# Minibinder designs against an Acroporidae thioredoxin-like protein

Target, a thioredoxin-like protein from Acroporidae: MAKGEIQSVKAFNDLLESSGEKLVVIDFYAEWCGPCRSVAPKLERMASEFPDVVFGKVNIENAKEVATIFTISSIPHFKLFKNKKEVSDIMGSNEANLKELIIAWKDVNVRTERPSLQRQTKLKD

Starting binder: QISIEEFLAKKGEPFMDYYRYVKRNGGSEEKLEEMLESFAEFARDYFNEEEVEEIMSRIRKELNQ

The predicted pose of the binder on its target:
């Protein structure tokens, strides 16, 4: 439960909505992906280190609709969102590079305009 | 404890769907082969070398059309 697993487009949109102005980091992964498994404990430590950042994860095989919307064709892939907009991403398992991105974006003001998902993830407002 | 057939159904089929997706989206032959090698290594958590070889032969045959 505390792992932040996202299994549907609705759950994804709900997470972005409930996160407010906080930076949201989404880890796109699969069980067979060795580098994904190696970085997982480091992400848990980062979640503790950055309590004002929301961490979630998407198993690309279980939540195919979400992975397809974002065109995830390489894993691990991390996407960063703020105010429902994708602000950055990084592919690969380099923890230090991800951490630098988190530090760079966690306190940046991002204007709220439209949902950051580009396809059928549209919220009803 | 998990059978080969159950493993293929629960882990193999979703992997093959993603493999096909990556291929359709311009994944290089090199990238696709890396994915197959990663899946083989994952299968070694469950099966001996002979069984993994059989699993991967079946997967490659299925993906070859």
């Amino acid at each position: 439960m505390a792992k932040g697993e996202i299994q549907s487009v609705k759950a994804f949109n709900d997470l972005l909505e409930s996160s407010g102005e906080k930076l949201v980091v989404i880890d796109f992964y699969a069980e067979w992906c060795g580098p994904c498994r190696s970085v997982a404990p480091k992400l848990e430590r980062m979640a503790s280190e950055f309590p004002d950042v929301v961490f979630g994860k998407v198993n690309i095989e279980n939540a195919k609709e979400v992975a397809t919307i974002f065109t995830i064709s390489s894993i691990p892939h991390f996407k960063l969102f703020k105010n429902k907009k994708e602000v950055s991403d990084i592919m690969g398992s380099n923890e230090a590079n991800l951490k630098e991105l988190i530090i760079a974006w966690k306190d940046v003001n991002v204007r709220t305009e439209r949902p950051s998902l580009q396809r059928q993830t549209k919220l009803k407002d | 404890q998990i059978s080969i057939e159950e493993f293929l159904a629960k882990k193999g089929e979703p992997f093959m769907d993603y493999y096909r997706y990556v291929k359709r989206n311009g994944g290089s032959e090199e990238k696709l082969e890396e994915m197959l090698e990663s899946f083989a290594e994952f299968a070694r958590d469950y099966f001996n070398e002979e069984e993994v070889e059989e699993i991967m032969s079946r997967i490659r045959k299925e993906l070859n059309q």

All structures and binding effects described here were computed, and none was measured in a laboratory.

Design 1. Two edits were made in the binder's second helix, lysine 31 to glutamate and serine 38 to asparagine. Lys31 had hydrogen-bonded to target Ser74, and Ser38 had rested against target Trp32. Carrying both, the binder was predicted to attach far less firmly than the starting sequence, which remained the working design. No reliable pose emerged, and neither edit could be blamed individually.

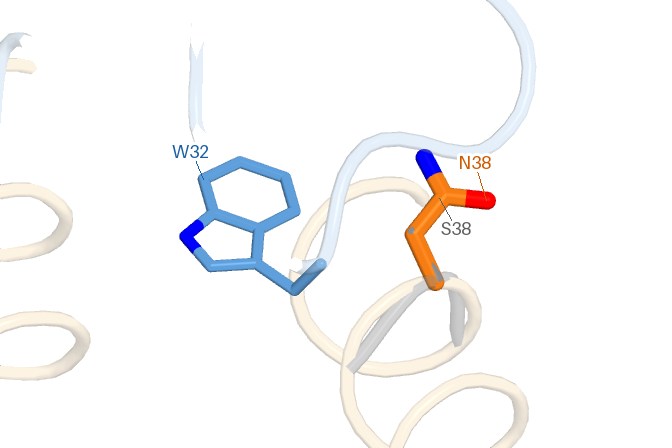
Serine 38 to asparagine beside target Trp32, overlaid on the earlier pose, with the old side chain gray, the new one orange and target residues blue. These views use one predicted model apiece and draw its polar contacts as dashes; some don't hold up in repeat predictions, and the text doesn't count them.

Design 2. The edit was aspartate 45 to tryptophan, in the second helix, where Asp45 had formed a salt bridge with target Arg37. It was expected to lower affinity sharply and was dropped. The binder could not be placed with confidence, probably because a bulky neutral ring cannot supply the arginine's countercharge.

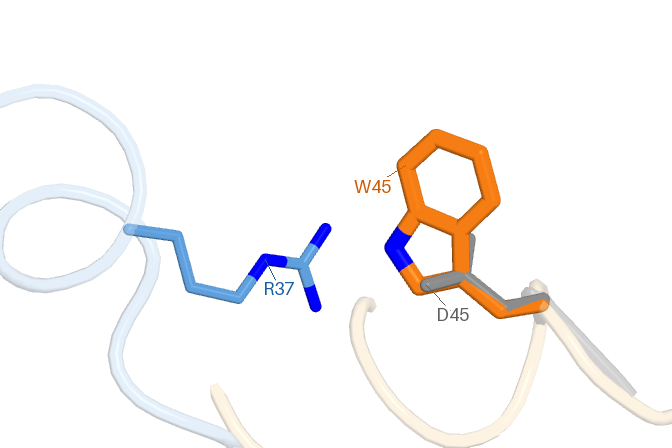
Aspartate 45 to tryptophan near target Arg37, overlaid on the earlier pose.

Design 3. In the first helix, where Val22 had packed against target Ser73, the edit was valine 22 to asparagine. Computationally, this binder bound much worse than the working design. Its pose was uncertain, but a polar amide may be a poor substitute for valine's compact nonpolar surface.

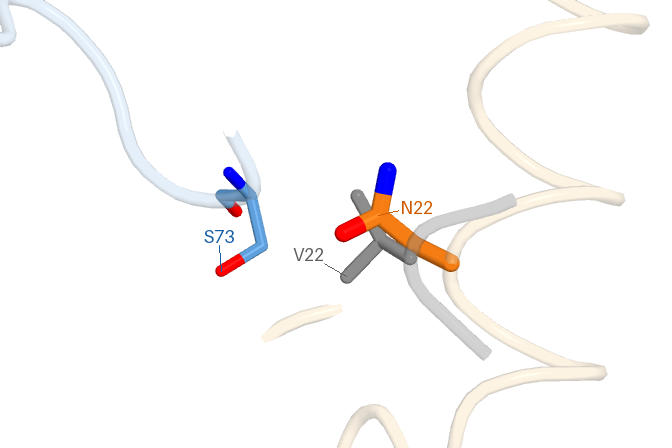
Valine 22 to asparagine, with target Ser73.

Design 4. The edits were aspartate 45 to glutamate and phenylalanine 47 to leucine. Asp45 had paired with target Arg37, while Phe47, in a loop, had no lasting target contact. Predicted affinity improved, and this became the working design. Glu45 kept the salt bridge and Leu47 still made no consistent contact. Glutamate's longer reach may have helped, but the effects of the two edits could not be separated.

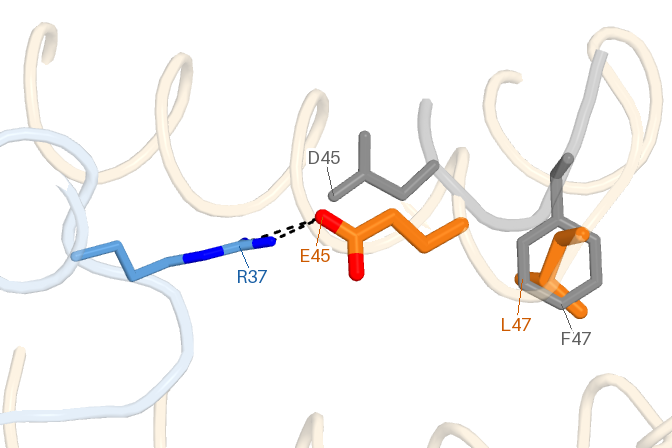
Aspartate 45 to glutamate and phenylalanine 47 to leucine, with target Arg37.

Design 5. The edit was tyrosine 21 to leucine, at a first-helix residue that lay against target Ser73 in the working design. The modelled binder attached much less firmly, so Tyr21 stayed. Leu21 only grazed target Ile72, suggesting that the ring was needed to reach and cover this loop.

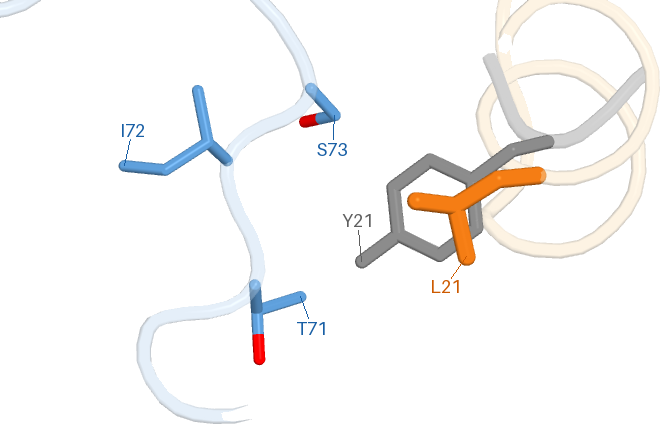
Tyrosine 21 to leucine, with target Thr71, Ile72 and Ser73.

Design 6. The first helix's Asp17, salt-bridged to target Lys64, was edited from aspartate to glutamate. This was expected to leave affinity essentially intact, and it was not carried forward. Glu17 kept the bridge and also packed against Lys64. The flexible lysine could apparently accommodate either length of acid.

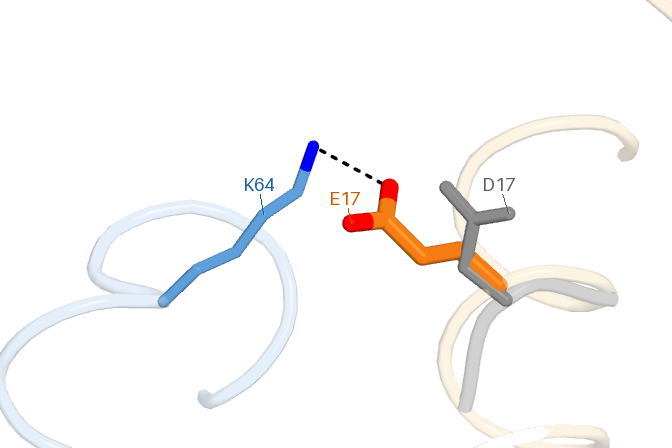
Aspartate 17 to glutamate, with target Lys64.

Design 7. The first helix received phenylalanine 15 to isoleucine and tyrosine 18 to histidine. Phe15 had packed on target Trp32, with a backbone hydrogen bond to target Glu61. Tyr18 had touched the target's Trp32, Ile60 and Ser73 and hydrogen-bonded to the backbone of Ile72 and Ser74. Computed binding fell far below that of the working design, and both edits were discarded. No dependable pose was found, plausibly because two large rings were replaced at once.

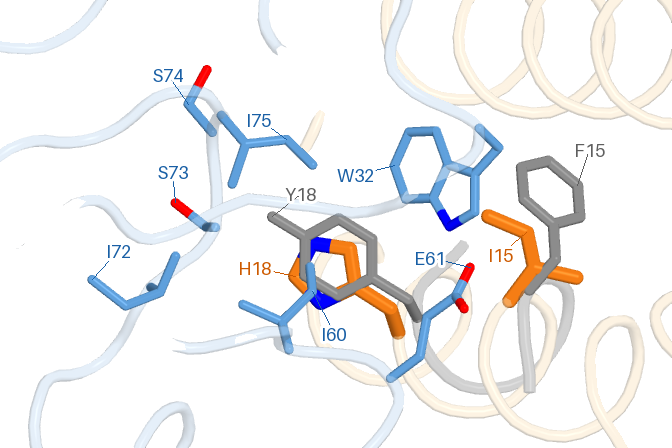
Tyrosine 18 to histidine and phenylalanine 15 to isoleucine, with target Trp32, Ile60, Glu61 and Ile72 to Ile75.

Design 8. The edits were proline 14 to glutamine and aspartate 17 to serine, both in the first helix. Pro14 had rested on target Glu61, and Asp17 had paired with target Lys64. Predicted affinity declined steeply, and neither was kept. The complex was too uncertain to read, so the cause could have been the missing charge, the missing proline or both.

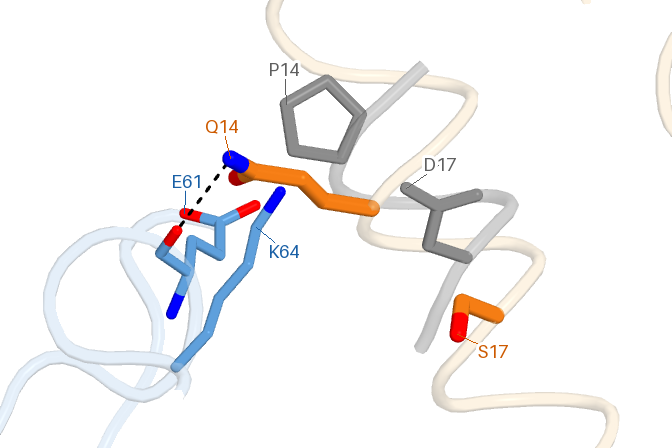
Proline 14 to glutamine and aspartate 17 to serine, with target Glu61 and Lys64.

Design 9. Valine 22 to isoleucine was combined with phenylalanine 39 to leucine. Val22 had contacted target Ser73, and Phe39, in the second helix, target Trp32. With these edits the binder was predicted to hold far less firmly, and both were dropped. Ile22 still met Ser73, but Leu39 hardly reached Trp32. The binder's Tyr18 and Tyr21 lost their packing on Ser73, and Tyr18 its bond to the Ser74 backbone. Either edit may have shifted the helices.

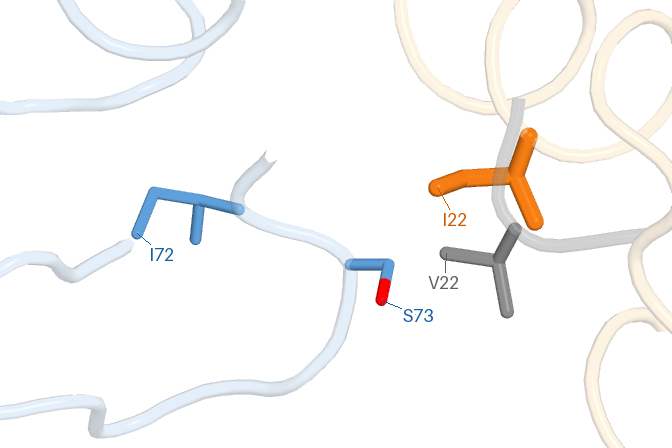
Valine 22 to isoleucine, with target Ile72 and Ser73.

Design 10. The edit was serine 38 to aspartate, at a residue lying against target Trp32. It was expected to raise affinity and entered the working design. Asp38 also packed on Trp32, so the contacts did not explain the gain. One possibility is that its negative charge suited the nearby start of a target helix at Gly34 and Pro35, since helix amino ends carry partial positive charge.

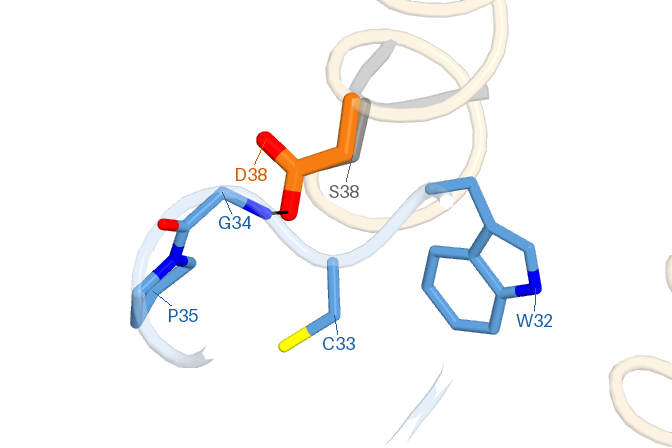
Serine 38 to aspartate, with target Trp32, Cys33, Gly34 and Pro35.

Design 11. The edit was phenylalanine 39 to tyrosine, adding a hydroxyl to a ring that had packed on target Trp32. Computationally, the variant bound far worse than the working design and was set aside. Tyr39 still met Trp32, and binder Lys31 even regained a hydrogen bond to target Ser74. These contacts did not account for the loss, though the hydroxyl may have lacked room or a partner.

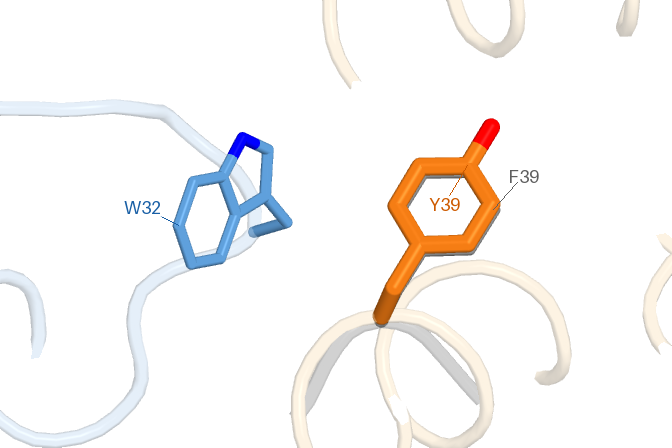
Phenylalanine 39 to tyrosine, with target Trp32.

Design 12. The edit was glutamate 45 to tyrosine, at the binder's salt bridge to target Arg37. Predicted affinity dropped heavily, so Glu45 was retained. Tyr45 only brushed the arginine. Together with the earlier tryptophan, this suggested that an aromatic ring could not stand in for the negative charge.

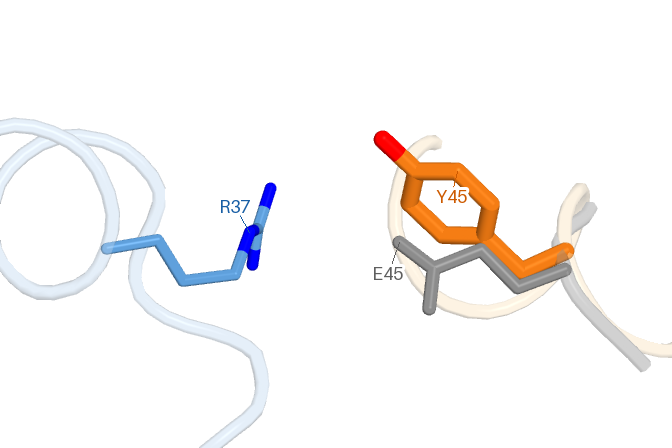
Glutamate 45 to tyrosine, with target Arg37.

Design 13. In the second helix, where Phe42 had covered target Glu31 and Trp32, the edit was phenylalanine 42 to leucine. The binder was predicted to attach much less firmly, and the edit was dropped. It had no trustworthy pose. Leucine is nonpolar too, so the ring's size or flat shape probably mattered.

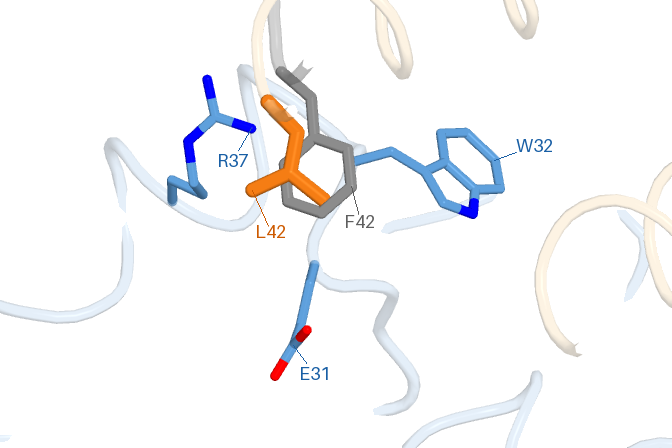
Phenylalanine 42 to leucine, with target Glu31, Trp32 and Arg37.

Design 14. The same ring over target Glu31 and Trp32 received the edit phenylalanine 42 to glutamate. This was expected to lower affinity greatly, and Phe42 stayed. The pose was again unresolved. Besides removing aromatic packing, the edit probably put a negative charge uncomfortably close to target Glu31.

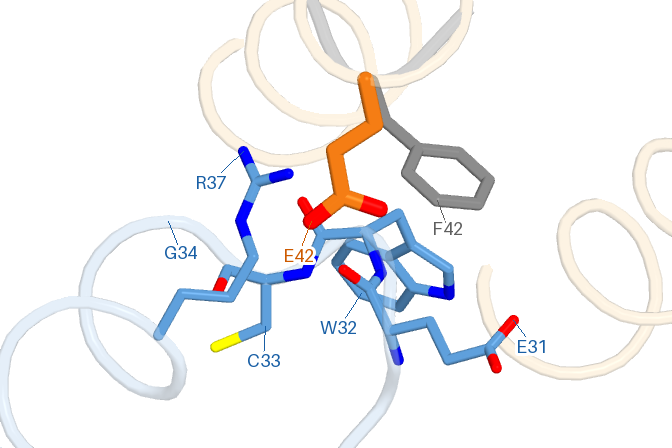
Phenylalanine 42 to glutamate, overlaid on the earlier pose, with target Glu31 to Gly34 and Arg37.

Design 15. The edit was valine 22 to glutamine, at the binder's contact with target Ser73. Computed binding was much poorer than in the working design, so Val22 remained. Gln22 hydrogen-bonded to the Ser73 backbone, but binder Tyr18 lost its bonds to the backbone of target Ile72 and Ser74. The new bond seemed to come at the expense of a better arrangement along the loop.

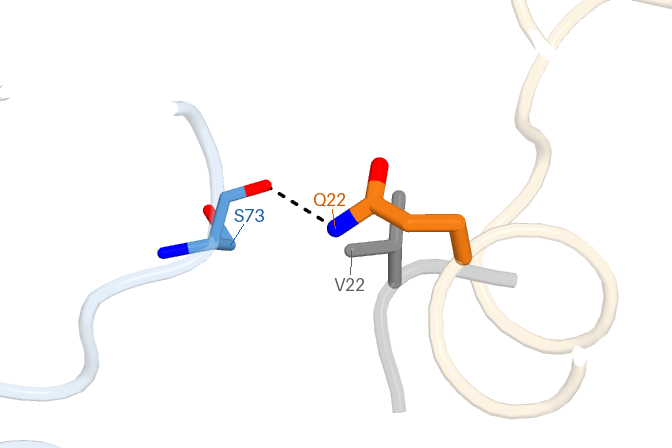
Valine 22 to glutamine, with target Ser73.

Design 16. The edit was phenylalanine 42 to tryptophan, enlarging the ring that lay on target Glu31 and Trp32. Predicted affinity held roughly steady, and the working design was unchanged. Trp42 kept those contacts and extended to target Arg37. The position appeared to need an aromatic ring without rewarding a larger one.

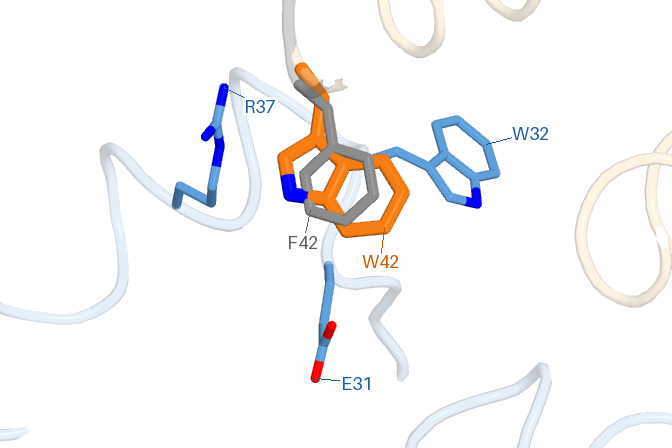
Phenylalanine 42 to tryptophan, with target Glu31, Trp32 and Arg37.

Design 17. The edit was lysine 31 to tyrosine. In the working design, Lys31 made only glancing contact with target Ser74. The modelled binder attached more firmly, and Tyr31 was carried forward. It packed on Ser74 and hydrogen-bonded to the backbone of target Ile75. A rigid ring tipped with a hydroxyl likely held this loop better than a mobile lysine.

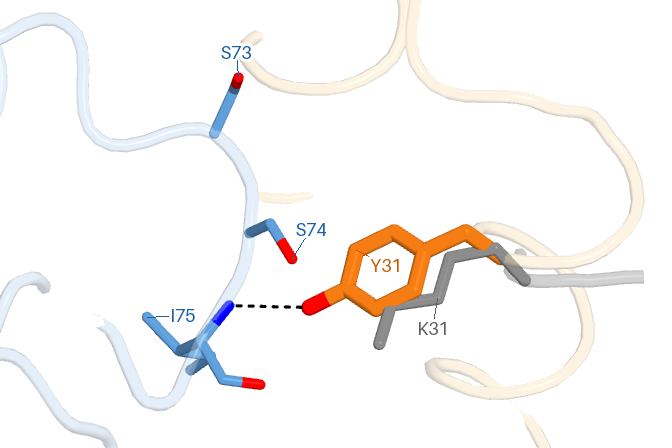
Lysine 31 to tyrosine, with target Ser73, Ser74 and Ile75.

Design 18. The edits were tyrosine 18 to histidine and tyrosine 31 to glutamate. Tyr18 had packed against the target's Trp32, Ile60, Ile72, Ser73 and Ile75 and bonded to the Ile72 and Ser74 backbone. Tyr31 had rested on Ser74 and bonded to the Ile75 backbone. The pair was expected to weaken binding severely and was discarded. His18 still touched Trp32, Ile60 and Ser73, but lost Ile72 and Ile75 and bonded to the Ser73 backbone instead. Glu31 only hydrogen-bonded to Ser74. Both replacements probably covered the loop less well, though their shares of the loss were unknown.

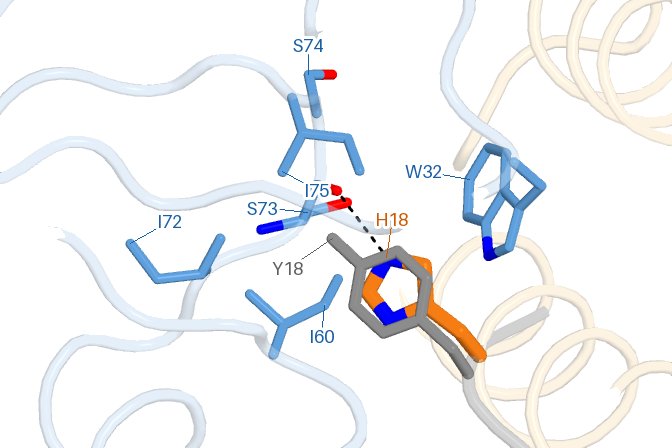
Tyrosine 18 to histidine, with target Trp32, Ile60 and Ile72 to Ile75.

Design 19. Proline 14 to tyrosine was paired with aspartate 38 to leucine. Pro14 had touched target Glu61, and Asp38 target Trp32. Computationally, this binder bound far worse than the working design, and neither edit was kept. Both new residues retained those partners, while Tyr14 also reached target Lys64 and Leu38 target Pro35. The wider contact did not explain the decline, which may have reflected losing the proline, the acid or both.

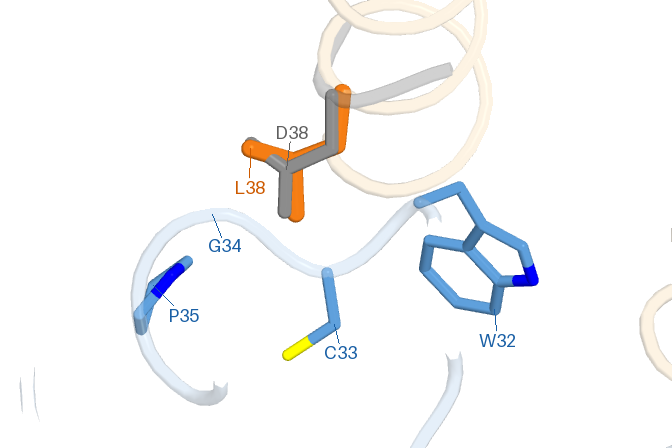
Aspartate 38 to leucine, with target Trp32, Cys33, Gly34 and Pro35.

The best overall was design 17, which differed from the start in having Tyr31, Asp38, Glu45 and Leu47. It was predicted to bind far better than the starting binder, with a confidently modelled interface.

Final binder: QISIEEFLAKKGEPFMDYYRYVKRNGGSEEYLEEMLEDFAEFAREYLNEEEVEEIMSRIRKELNQ

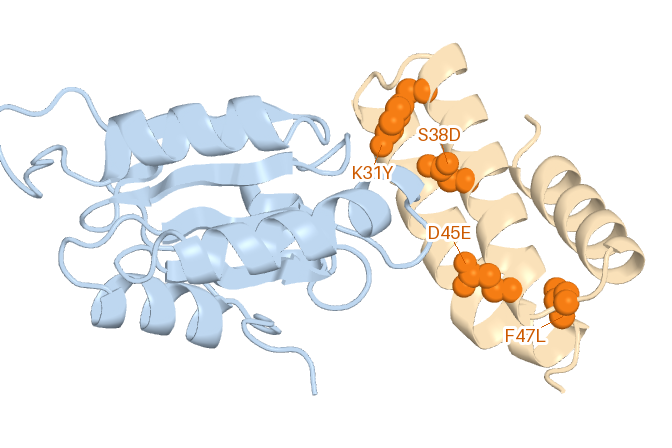
The final complex, with the target pale blue, the binder pale orange and side chains that differ from the start as orange spheres.

The predictions favored surrounding target Trp32 with the binder's Phe15, Tyr18, Met35, Phe39 and Phe42, with aspartate alongside at 38. Position 42 accepted phenylalanine or tryptophan but not leucine or glutamate, while 39 preferred phenylalanine to tyrosine. Along the target loop from Ile72 to Ile75, they favored tyrosines at binder positions 18, 21 and 31, with those at 18 and 31 bonding to the backbone, and a compact valine at 22 rather than an amide.

Around this core, the predictions favored charge pairs: glutamate at binder position 45 for target Arg37, and either acid at 17 for target Lys64. Binder Lys11 paired with target Glu31 but, like Met35, was never edited. The support for Pro14, Phe15, Tyr18 and Glu45 over its aspartate came from paired edits and was less certain. The changes to avoid were shrinking the interface rings, replacing the acid at 45 with an aromatic, and adding a contact at the cost of Tyr18's hold on the target backbone.